Designing a Nanobody Against an EthD Domain-Containing Protein

A tryptophan on a helix is the largest residue of this site on an EthD domain-containing protein from Pleosporales. Its neighbors come from helices, strands and a loop. All structures and effects described here are computed from predicted models of the binding interface, and none is measured.

Target sequence: MTTTPAKPGVIVTVLYKRTPNLHFNLSYYLSHHFPLAKKLWEPHGMTDGYMVVPKPDSEFAYTVTMHWKDIQAWEEATGDQEEMAELTGDVKNFTNEMPVFVVGNVVS

Starting nanobody sequence: DVQLQASGGGSVQAGGSLRLSCVASQNLSNFLGLGWYRQVPGSQRERVALIFVTSPSYAGSVEGRFTISRDNAKNSIYLQMNNLKPEDSAVYYCRAEGLGAYWGQGTQVTVSS

Predicted complex (target, then binder):
């Protein structure tokens, strides 16, 4: 029996700007950080995540698109201080630039 | 280099209100988390409120009474403290989480019964 994936209520986009001094360890991100984020966030309602390498002329070097059931799921996940400390503490292991987060309700 | 300047502490009777402010020297979007902690003498600092991106969370002892907020245009975060109790008396510190942790100077809150 198969099911159609539910439409997400919230999409969160994480943006890493292309800067002259950017260091970003993609191998570490894919093998450690992304699995950690999925482990901690999927139980709260993250339904999908996509790591994306934009075209070279983009102002963003990397982006991550995450689908969430609803805003409550996002708020529950990011309100868990112990889990968030683990995630934020790992950022220095793959990059020297802080990401920008865009959190949005899906309207179509 | 990140500097945080906290203000708004003072003395108030139980049941009263205070609003704490913290101004950052950088754009708040440069941080993963922003929050308020408090400390009484002889204890470790404890989390009072944290906002990650748009998501506030609170210690159970203050939930429903305290509200954290941010104003990106002013590089500021706030803690609205209502229905204050003597056990809320402490030095309050704002904190920003980026690649490391940054702390403001403390501001004293004293609640008398």
């Amino acid at each position: 029996m198969t099911t159609t994936p539910a439409k997400p209520g919230v999409i969160v986009t994480v943006l890493y700007k292309r800067t002259p001094n950017l260091h970003f360890n993609l191998s570490y991100y894919l093998s450690h950080h992304f699995p950690l984020a999925k482990k901690l966030w999927e139980p709260h309602g993250m339904t999908d995540g996509y790591m994306v390498v934009p075209k070279p002329d983009s102002e963003f070097a990397y982006t991550v698109t995450m689908h969430w059931k609803d805003i409550q799921a996002w708020e529950e996940a990011t309100g868990d201080q112990e889990e968030m400390a683990e995630l934020t503490g790992d950022v220095k292991n793959f990059t020297n630039e802080m990401p920008v987060f865009v959190v949005g309700n899906v309207v179509s | 280099d990140v500097q945080l300047q906290a203000s708004g502490g003072g003395s108030v009777q139980a049941g009263g209100s205070l609003r704490l402010s913290c101004v950052a020297s950088q754009n708040l979007s440069n941080f993963l988390g922003l929050g308020w902690y408090r400390q009484v003498p002889g204890s470790q600092r404890e989390r009072v409120a944290l906002i990650f991106v748009t998501s506030p969370s609170y210690a159970g002892s203050v939930e429903g009474r305290f509200t954290i907020s941010r104003d990106n245009a002013k590089n500021s975060i706030y803690l609205q403290m209502n229905n204050l109790k003597p056990e809320d008396s402490a030095v309050y510190y704002c904190r920003a989480e980026g690649l490391g942790a940054y702390w403001g100077q403390g501001t004293q809150v004293t609640v008398s019964s």

Residues are numbered sequentially along each chain, without an antibody numbering scheme. Each mutant is built from and compared with the template, the best design up to that point.

1. What does Leu99Gln do in the nanobody's CDR3? Computed binding goes down sharply. Leucine lies against the target's Val91, Lys92, Asn96 and Met98, whereas the glutamine mutant cannot be placed with confidence. The valine, the methionine and the carbon chain of the lysine offer a greasy surface, which probably suits a hydrocarbon better than an amide.

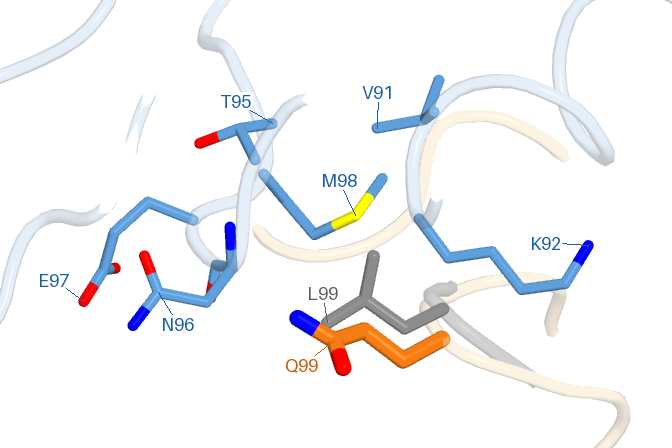
Leu99Gln is overlaid on the template's pose near Val91, Lys92, Asn96 and Met98, with the old side chain gray, the new one orange and target residues blue. In every panel, a dashed line is a polar contact in that particular model; the discussion ignores those that don't recur across predictions.

2. How does Leu32Arg fare in CDR1? It is expected to hurt badly. Leucine covers the target's Thr88, Met98, Pro99 and Phe101, and with arginine no reliable binding geometry emerges. Burying a charge is costly, and this largely nonpolar patch seems to offer little in return.

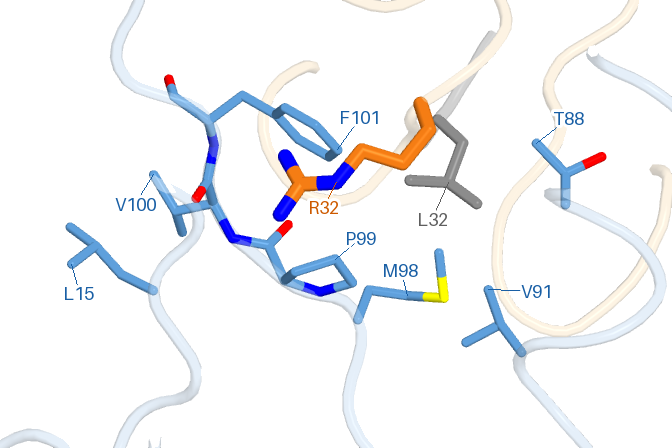
Leu32Arg is overlaid on the template's pose near Thr88, Met98, Pro99 and Phe101.

3. And Gly98Tyr, in CDR3? This mutant underperforms in silico by a wide margin. Glycine only grazes the target's Met98, and the tyrosine version has no dependable pose. The ring may not fit, or the loop may need the backbone freedom of glycine.

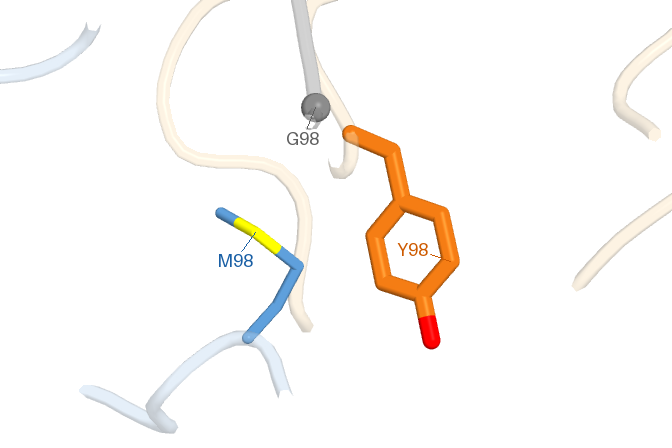
Gly98Tyr is overlaid on the template's pose beside the target's Met98.

4. What if CDR1 takes Leu32Trp and Gly33Leu together? The modelled interface improves greatly, and this mutant becomes the template. Tryptophan keeps the contacts with the target's Thr88, Met98 and Pro99, trades Phe101 for Val91, and hydrogen bonds to Thr88. Position 33 has no lasting target contact before or after, while the nanobody's Leu99 newly reaches the target's Glu97. A broad indole plausibly suits this patch, but the gain belongs to the pair of mutations.

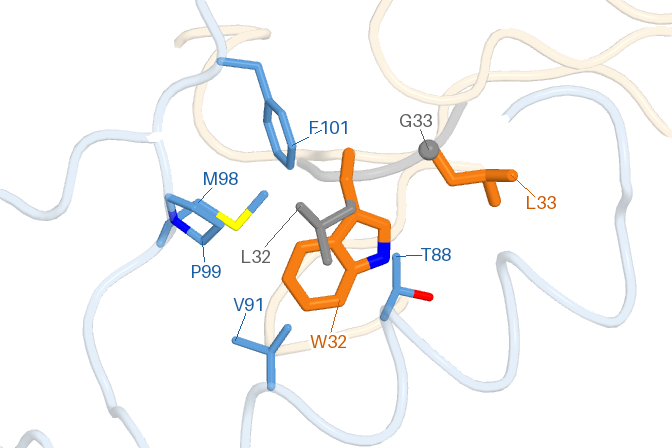
Leu32Trp and Gly33Leu are shown with the target's Thr88, Val91, Met98, Pro99 and Phe101.

5. Does Ser57Thr, in CDR2, make a difference? Computed binding is essentially unchanged, so the template keeps serine. Serine brushes the target's Gly79, while threonine sits more firmly against it and hydrogen bonds to Gln81. The added contacts bring no evident benefit, though a second small hydroxyl side chain is tolerated.

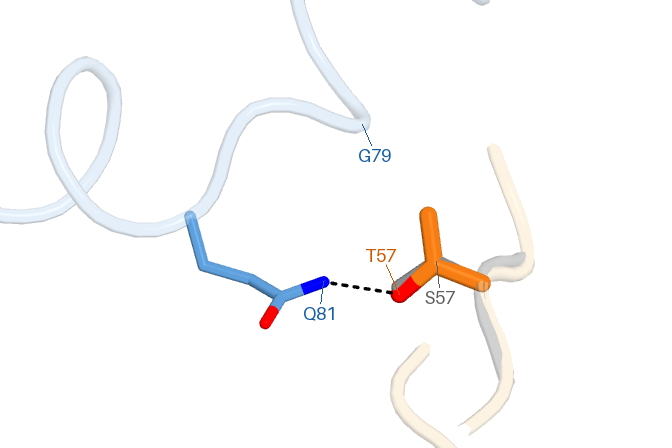
Ser57Thr is shown with the target's Gly79 and Gln81.

6. What follows from Val53Arg in the same loop? It is predicted to destabilize the complex severely. Valine rests against two target aromatics, Trp74 and Phe101, and the arginine mutant finds no trustworthy placement. Arginine can stack on rings, but here it is probably too long and too polar for a space that valine fills.

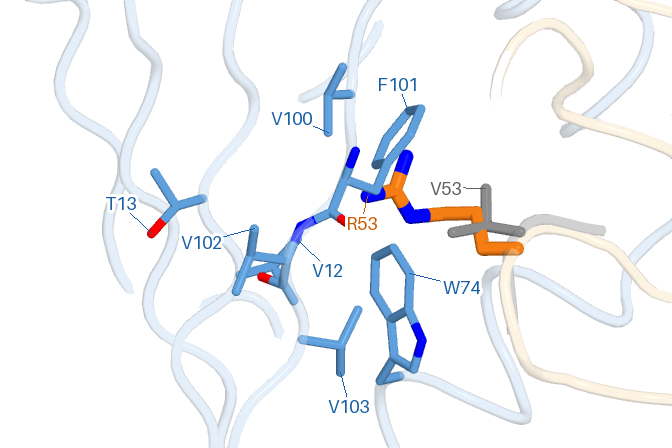
Val53Arg is overlaid on the template's pose near Trp74, Phe101 and Val103.

7. How does the complex respond to Ser57Asp? The modelled interface deteriorates drastically. Serine's light touch on the target's Gly79 gives way to a model too uncertain to read. So small a contact does not explain the loss, although a carboxylate may be harder to accommodate here than a neutral hydroxyl.

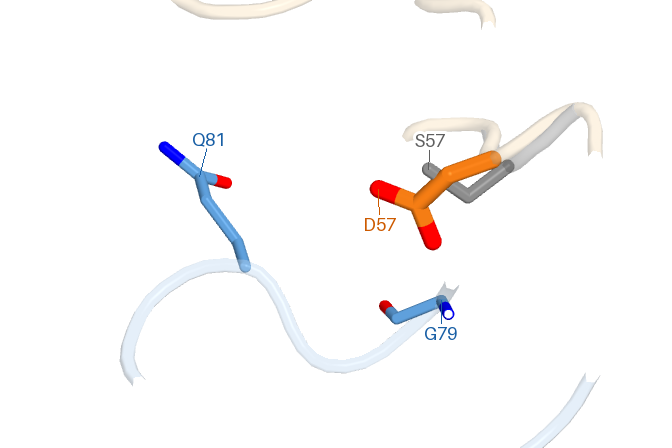
Ser57Asp is overlaid on the template's pose near Gly79 and Gln81.

8. Suppose CDR1 receives Phe31Trp and Trp32Leu at once? The pair is expected to hurt a great deal. Either ring at position 31 merely skims the target's Met98. Leucine at 32 regains Phe101 but gives up Val91 and the hydrogen bond to Thr88. The nanobody's Leu33 now meets Met84 and Thr88, and its Phe52 meets Trp74. However, its Arg47 loses a hydrogen bond to Gln81, and its Val53 and Thr54 lose their hold on Trp74. Removing the indole from 32 is a likely cause, but the two mutations cannot be separated.

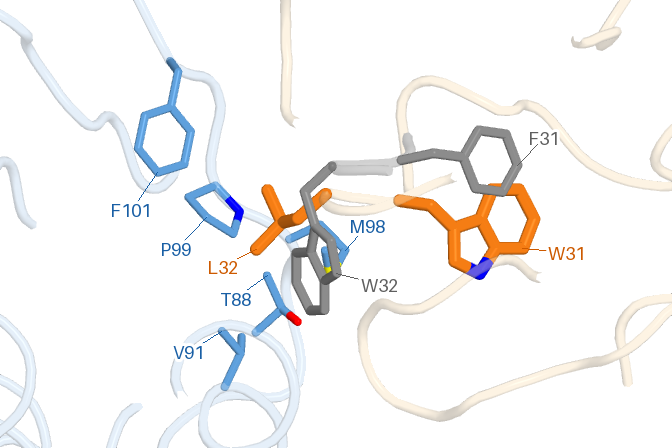
Phe31Trp and Trp32Leu are shown with the target's Thr88, Val91, Met98, Pro99 and Phe101.

9. What comes of Ser55Thr in CDR2? Computed binding goes up, and the mutation joins the template. Serine touches and hydrogen bonds to the target's Thr78. Threonine does both and also leans against Glu75. Its extra methyl group appears to cover more of the helix without sacrificing the hydroxyl.

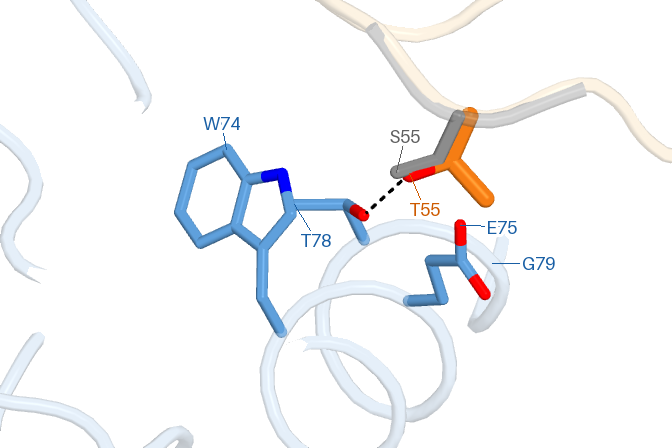
Ser55Thr is shown with the target's Trp74, Glu75, Thr78 and Gly79.

10. Where does Gly98Ser leave the design? It underperforms in silico, and glycine stays. Serine makes fuller contact with the target's Met98 than glycine does, and the nanobody's Ser57 gains a hydrogen bond to Gln81, so the contacts do not account for the decline. Since tyrosine also loses ground here, CDR3 may prefer no side chain at this position.

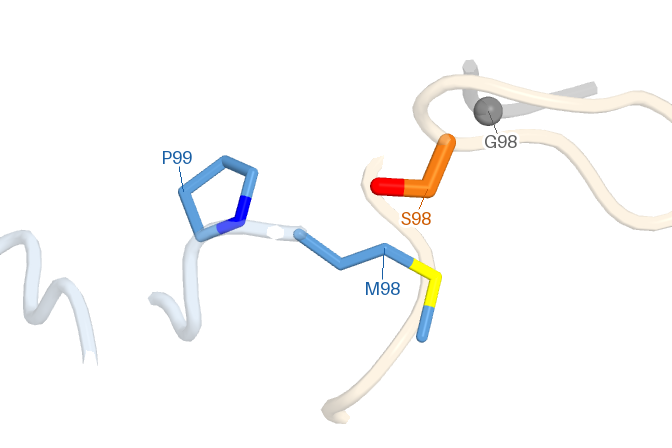
Gly98Ser is shown with the target's Met98 and Pro99.

11. What is the effect of Trp32Ile alone? The modelled interface deteriorates steeply. Isoleucine touches the target's Thr88, Met98 and Phe101, but loses Val91, Pro99 and the hydrogen bond to Thr88. The nanobody's Phe52 leaves Gln81 for Trp74, Thr78 and Thr88, its Val53 leaves Trp74, and its Arg47 no longer hydrogen bonds to Gln81. This single mutation suggests that being hydrophobic is not enough at 32, and that the size and shape of the indole matter.

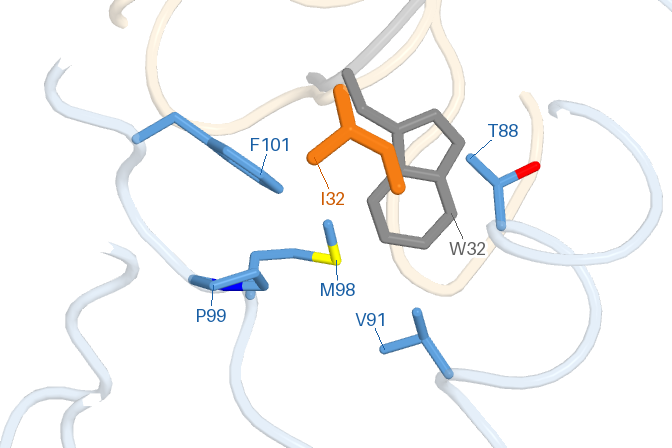
Trp32Ile is shown with the target's Thr88, Val91, Met98, Pro99 and Phe101.

12. How about Ser57Ala? It is predicted to destabilize the complex substantially. Serine grazes the target's Gly79 and alanine grazes Gln81, a difference that hardly explains the result. Taken with threonine and aspartate, however, it suggests that this position favors a small, uncharged side chain with a hydroxyl.

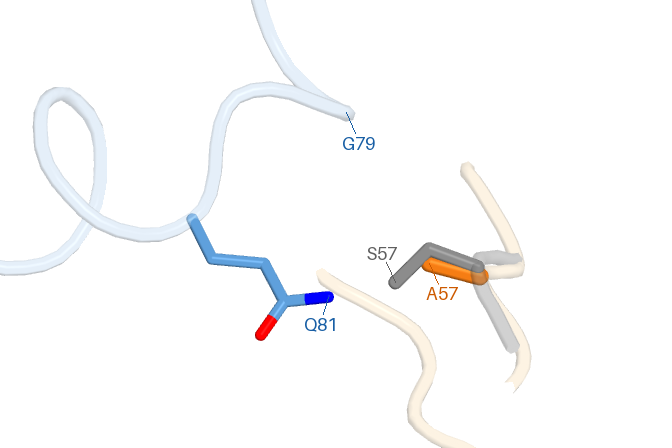
Ser57Ala is shown with the target's Gly79 and Gln81.

13. What happens with Leu50Thr in CDR2? This mutant outperforms the template in silico and replaces it. Leucine simply lies against the target's Gln81, whereas threonine hydrogen bonds to it. The nanobody's Ser57 also gains a hydrogen bond to Gln81, while its framework residue Arg47 loses one. The glutamine's amide seems better served by two short hydroxyl side chains.

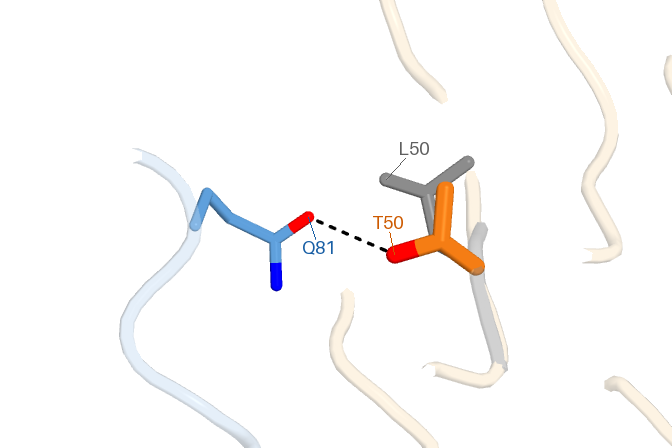
Leu50Thr is shown with the target's Gln81.

14. Back in CDR3, what does Leu99Ser do? Computed binding goes down a long way. In this template, leucine spans the target's Lys92, Asn96, Glu97 and Met98, but serine makes only faint contact with Asn96 and Met98. It is presumably too short and polar to cover the same surface.

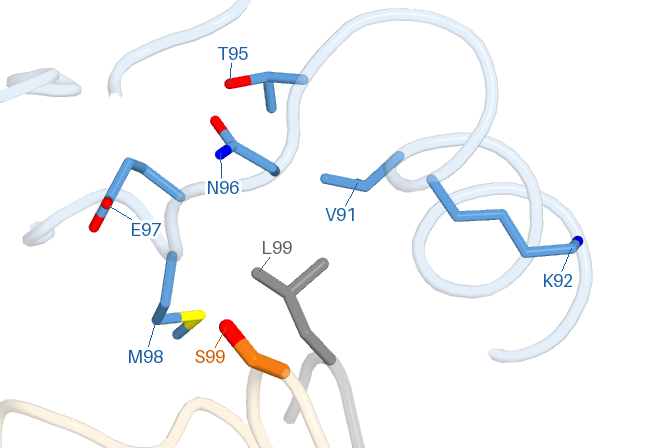
Leu99Ser is shown with the target's Lys92, Asn96, Glu97 and Met98.

15. What should we expect from Trp32Asn? It is expected to hurt heavily. Tryptophan here covers the target's Thr88, Val91, Met98 and Pro99, and with asparagine the nanobody has no credible pose. An amide can donate a hydrogen bond as an indole can, but it lacks the broad nonpolar face that this patch appears to favor.

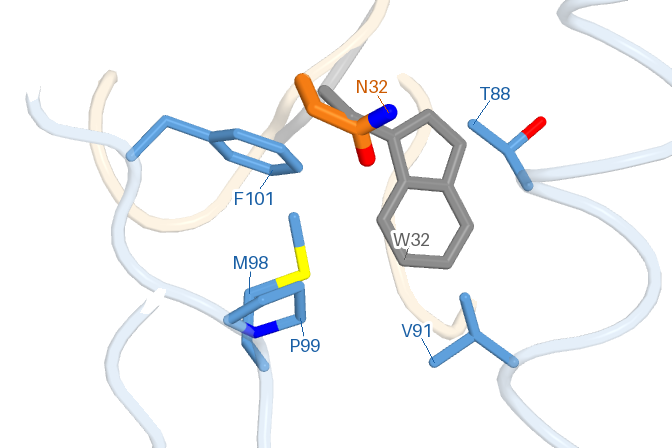
Trp32Asn is overlaid on the template's pose near Thr88, Val91, Met98 and Pro99.

16. How does Leu99Lys compare? It underperforms markedly in silico. Lysine hydrogen bonds to the backbone of the target's Asn96 and still touches Glu97, but leucine's contacts with Lys92 and Met98 disappear, as does the bond from the nanobody's Thr50 to Gln81. Together with glutamine and serine, this suggests that polar groups are a poor exchange for leucine's nonpolar bulk.

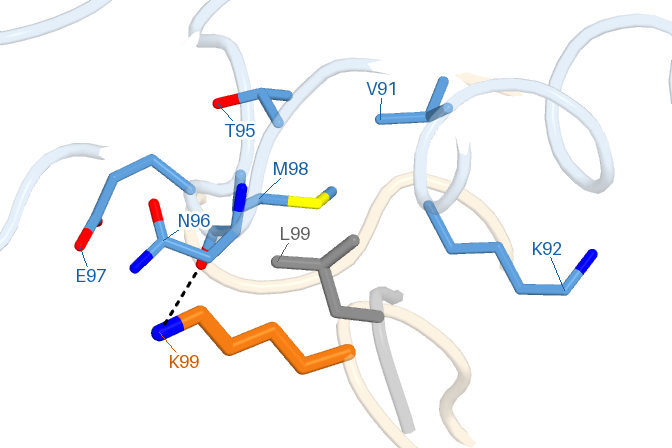
Leu99Lys is shown with the target's Lys92, Asn96, Glu97 and Met98.

17. What about Glu97Pro in the nanobody's CDR3? The modelled interface deteriorates severely, and glutamate stays. Glutamate has only a glancing contact with the target's Thr88 and proline has no steady one, yet the whole pose moves. The nanobody's Trp32 and Phe52 gain Phe101, and Phe52 exchanges Gln81 for Trp74, while Val53 and Thr54 lose their contacts with Trp74. Proline may reshape the base of CDR3 and so change how the other loops land.

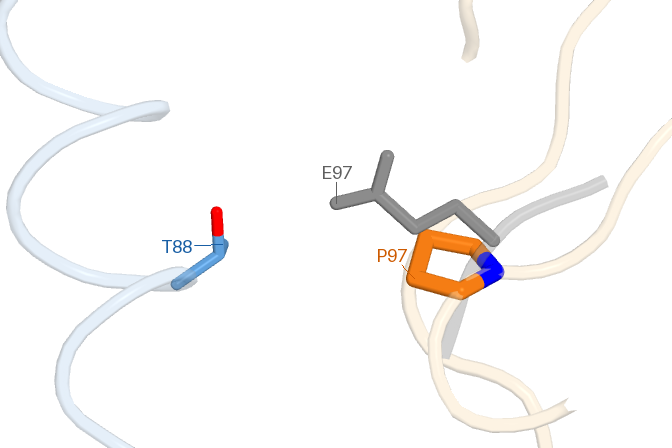
Glu97Pro is shown with the target's Thr88.

The best design overall is mutant 13, which carries Leu32Trp, Gly33Leu, Leu50Thr and Ser55Thr. It far outperforms the starting nanobody in silico, and its interface is predicted with confidence.

Final nanobody sequence: DVQLQASGGGSVQAGGSLRLSCVASQNLSNFWLLGWYRQVPGSQRERVATIFVTTPSYAGSVEGRFTISRDNAKNSIYLQMNNLKPEDSAVYYCRAEGLGAYWGQGTQVTVSS

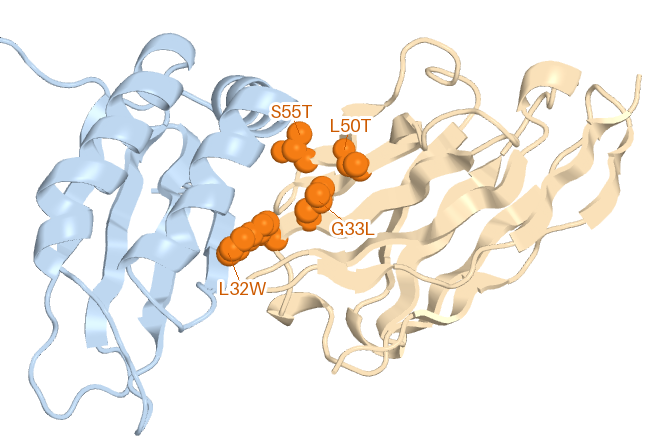
The whole final complex is shown with the target pale blue, the nanobody pale orange and the side chains that differ from the start as orange spheres.

So what does this target want from a binder? The predictions favor three nonpolar anchors: tryptophan at 32 over the target's Thr88, Val91, Met98 and Pro99, a compact valine at 53 against Trp74 and Phe101, and leucine at 99 across Lys92, Asn96, Glu97 and Met98. In CDR2 they favor small hydroxyl side chains, with threonine at 50 and serine or threonine at 57 facing the target's Gln81, and threonine at 55 facing Glu75 and Thr78. The nanobody's Arg47, Phe52 and Thr54 complete the modelled interface but are not varied, and its Leu33 is never tested alone. The predictions argue against polar or charged replacements at the anchors, a smaller residue at 32, alanine or aspartate at 57, proline at 97, and replacing the glycine at 98.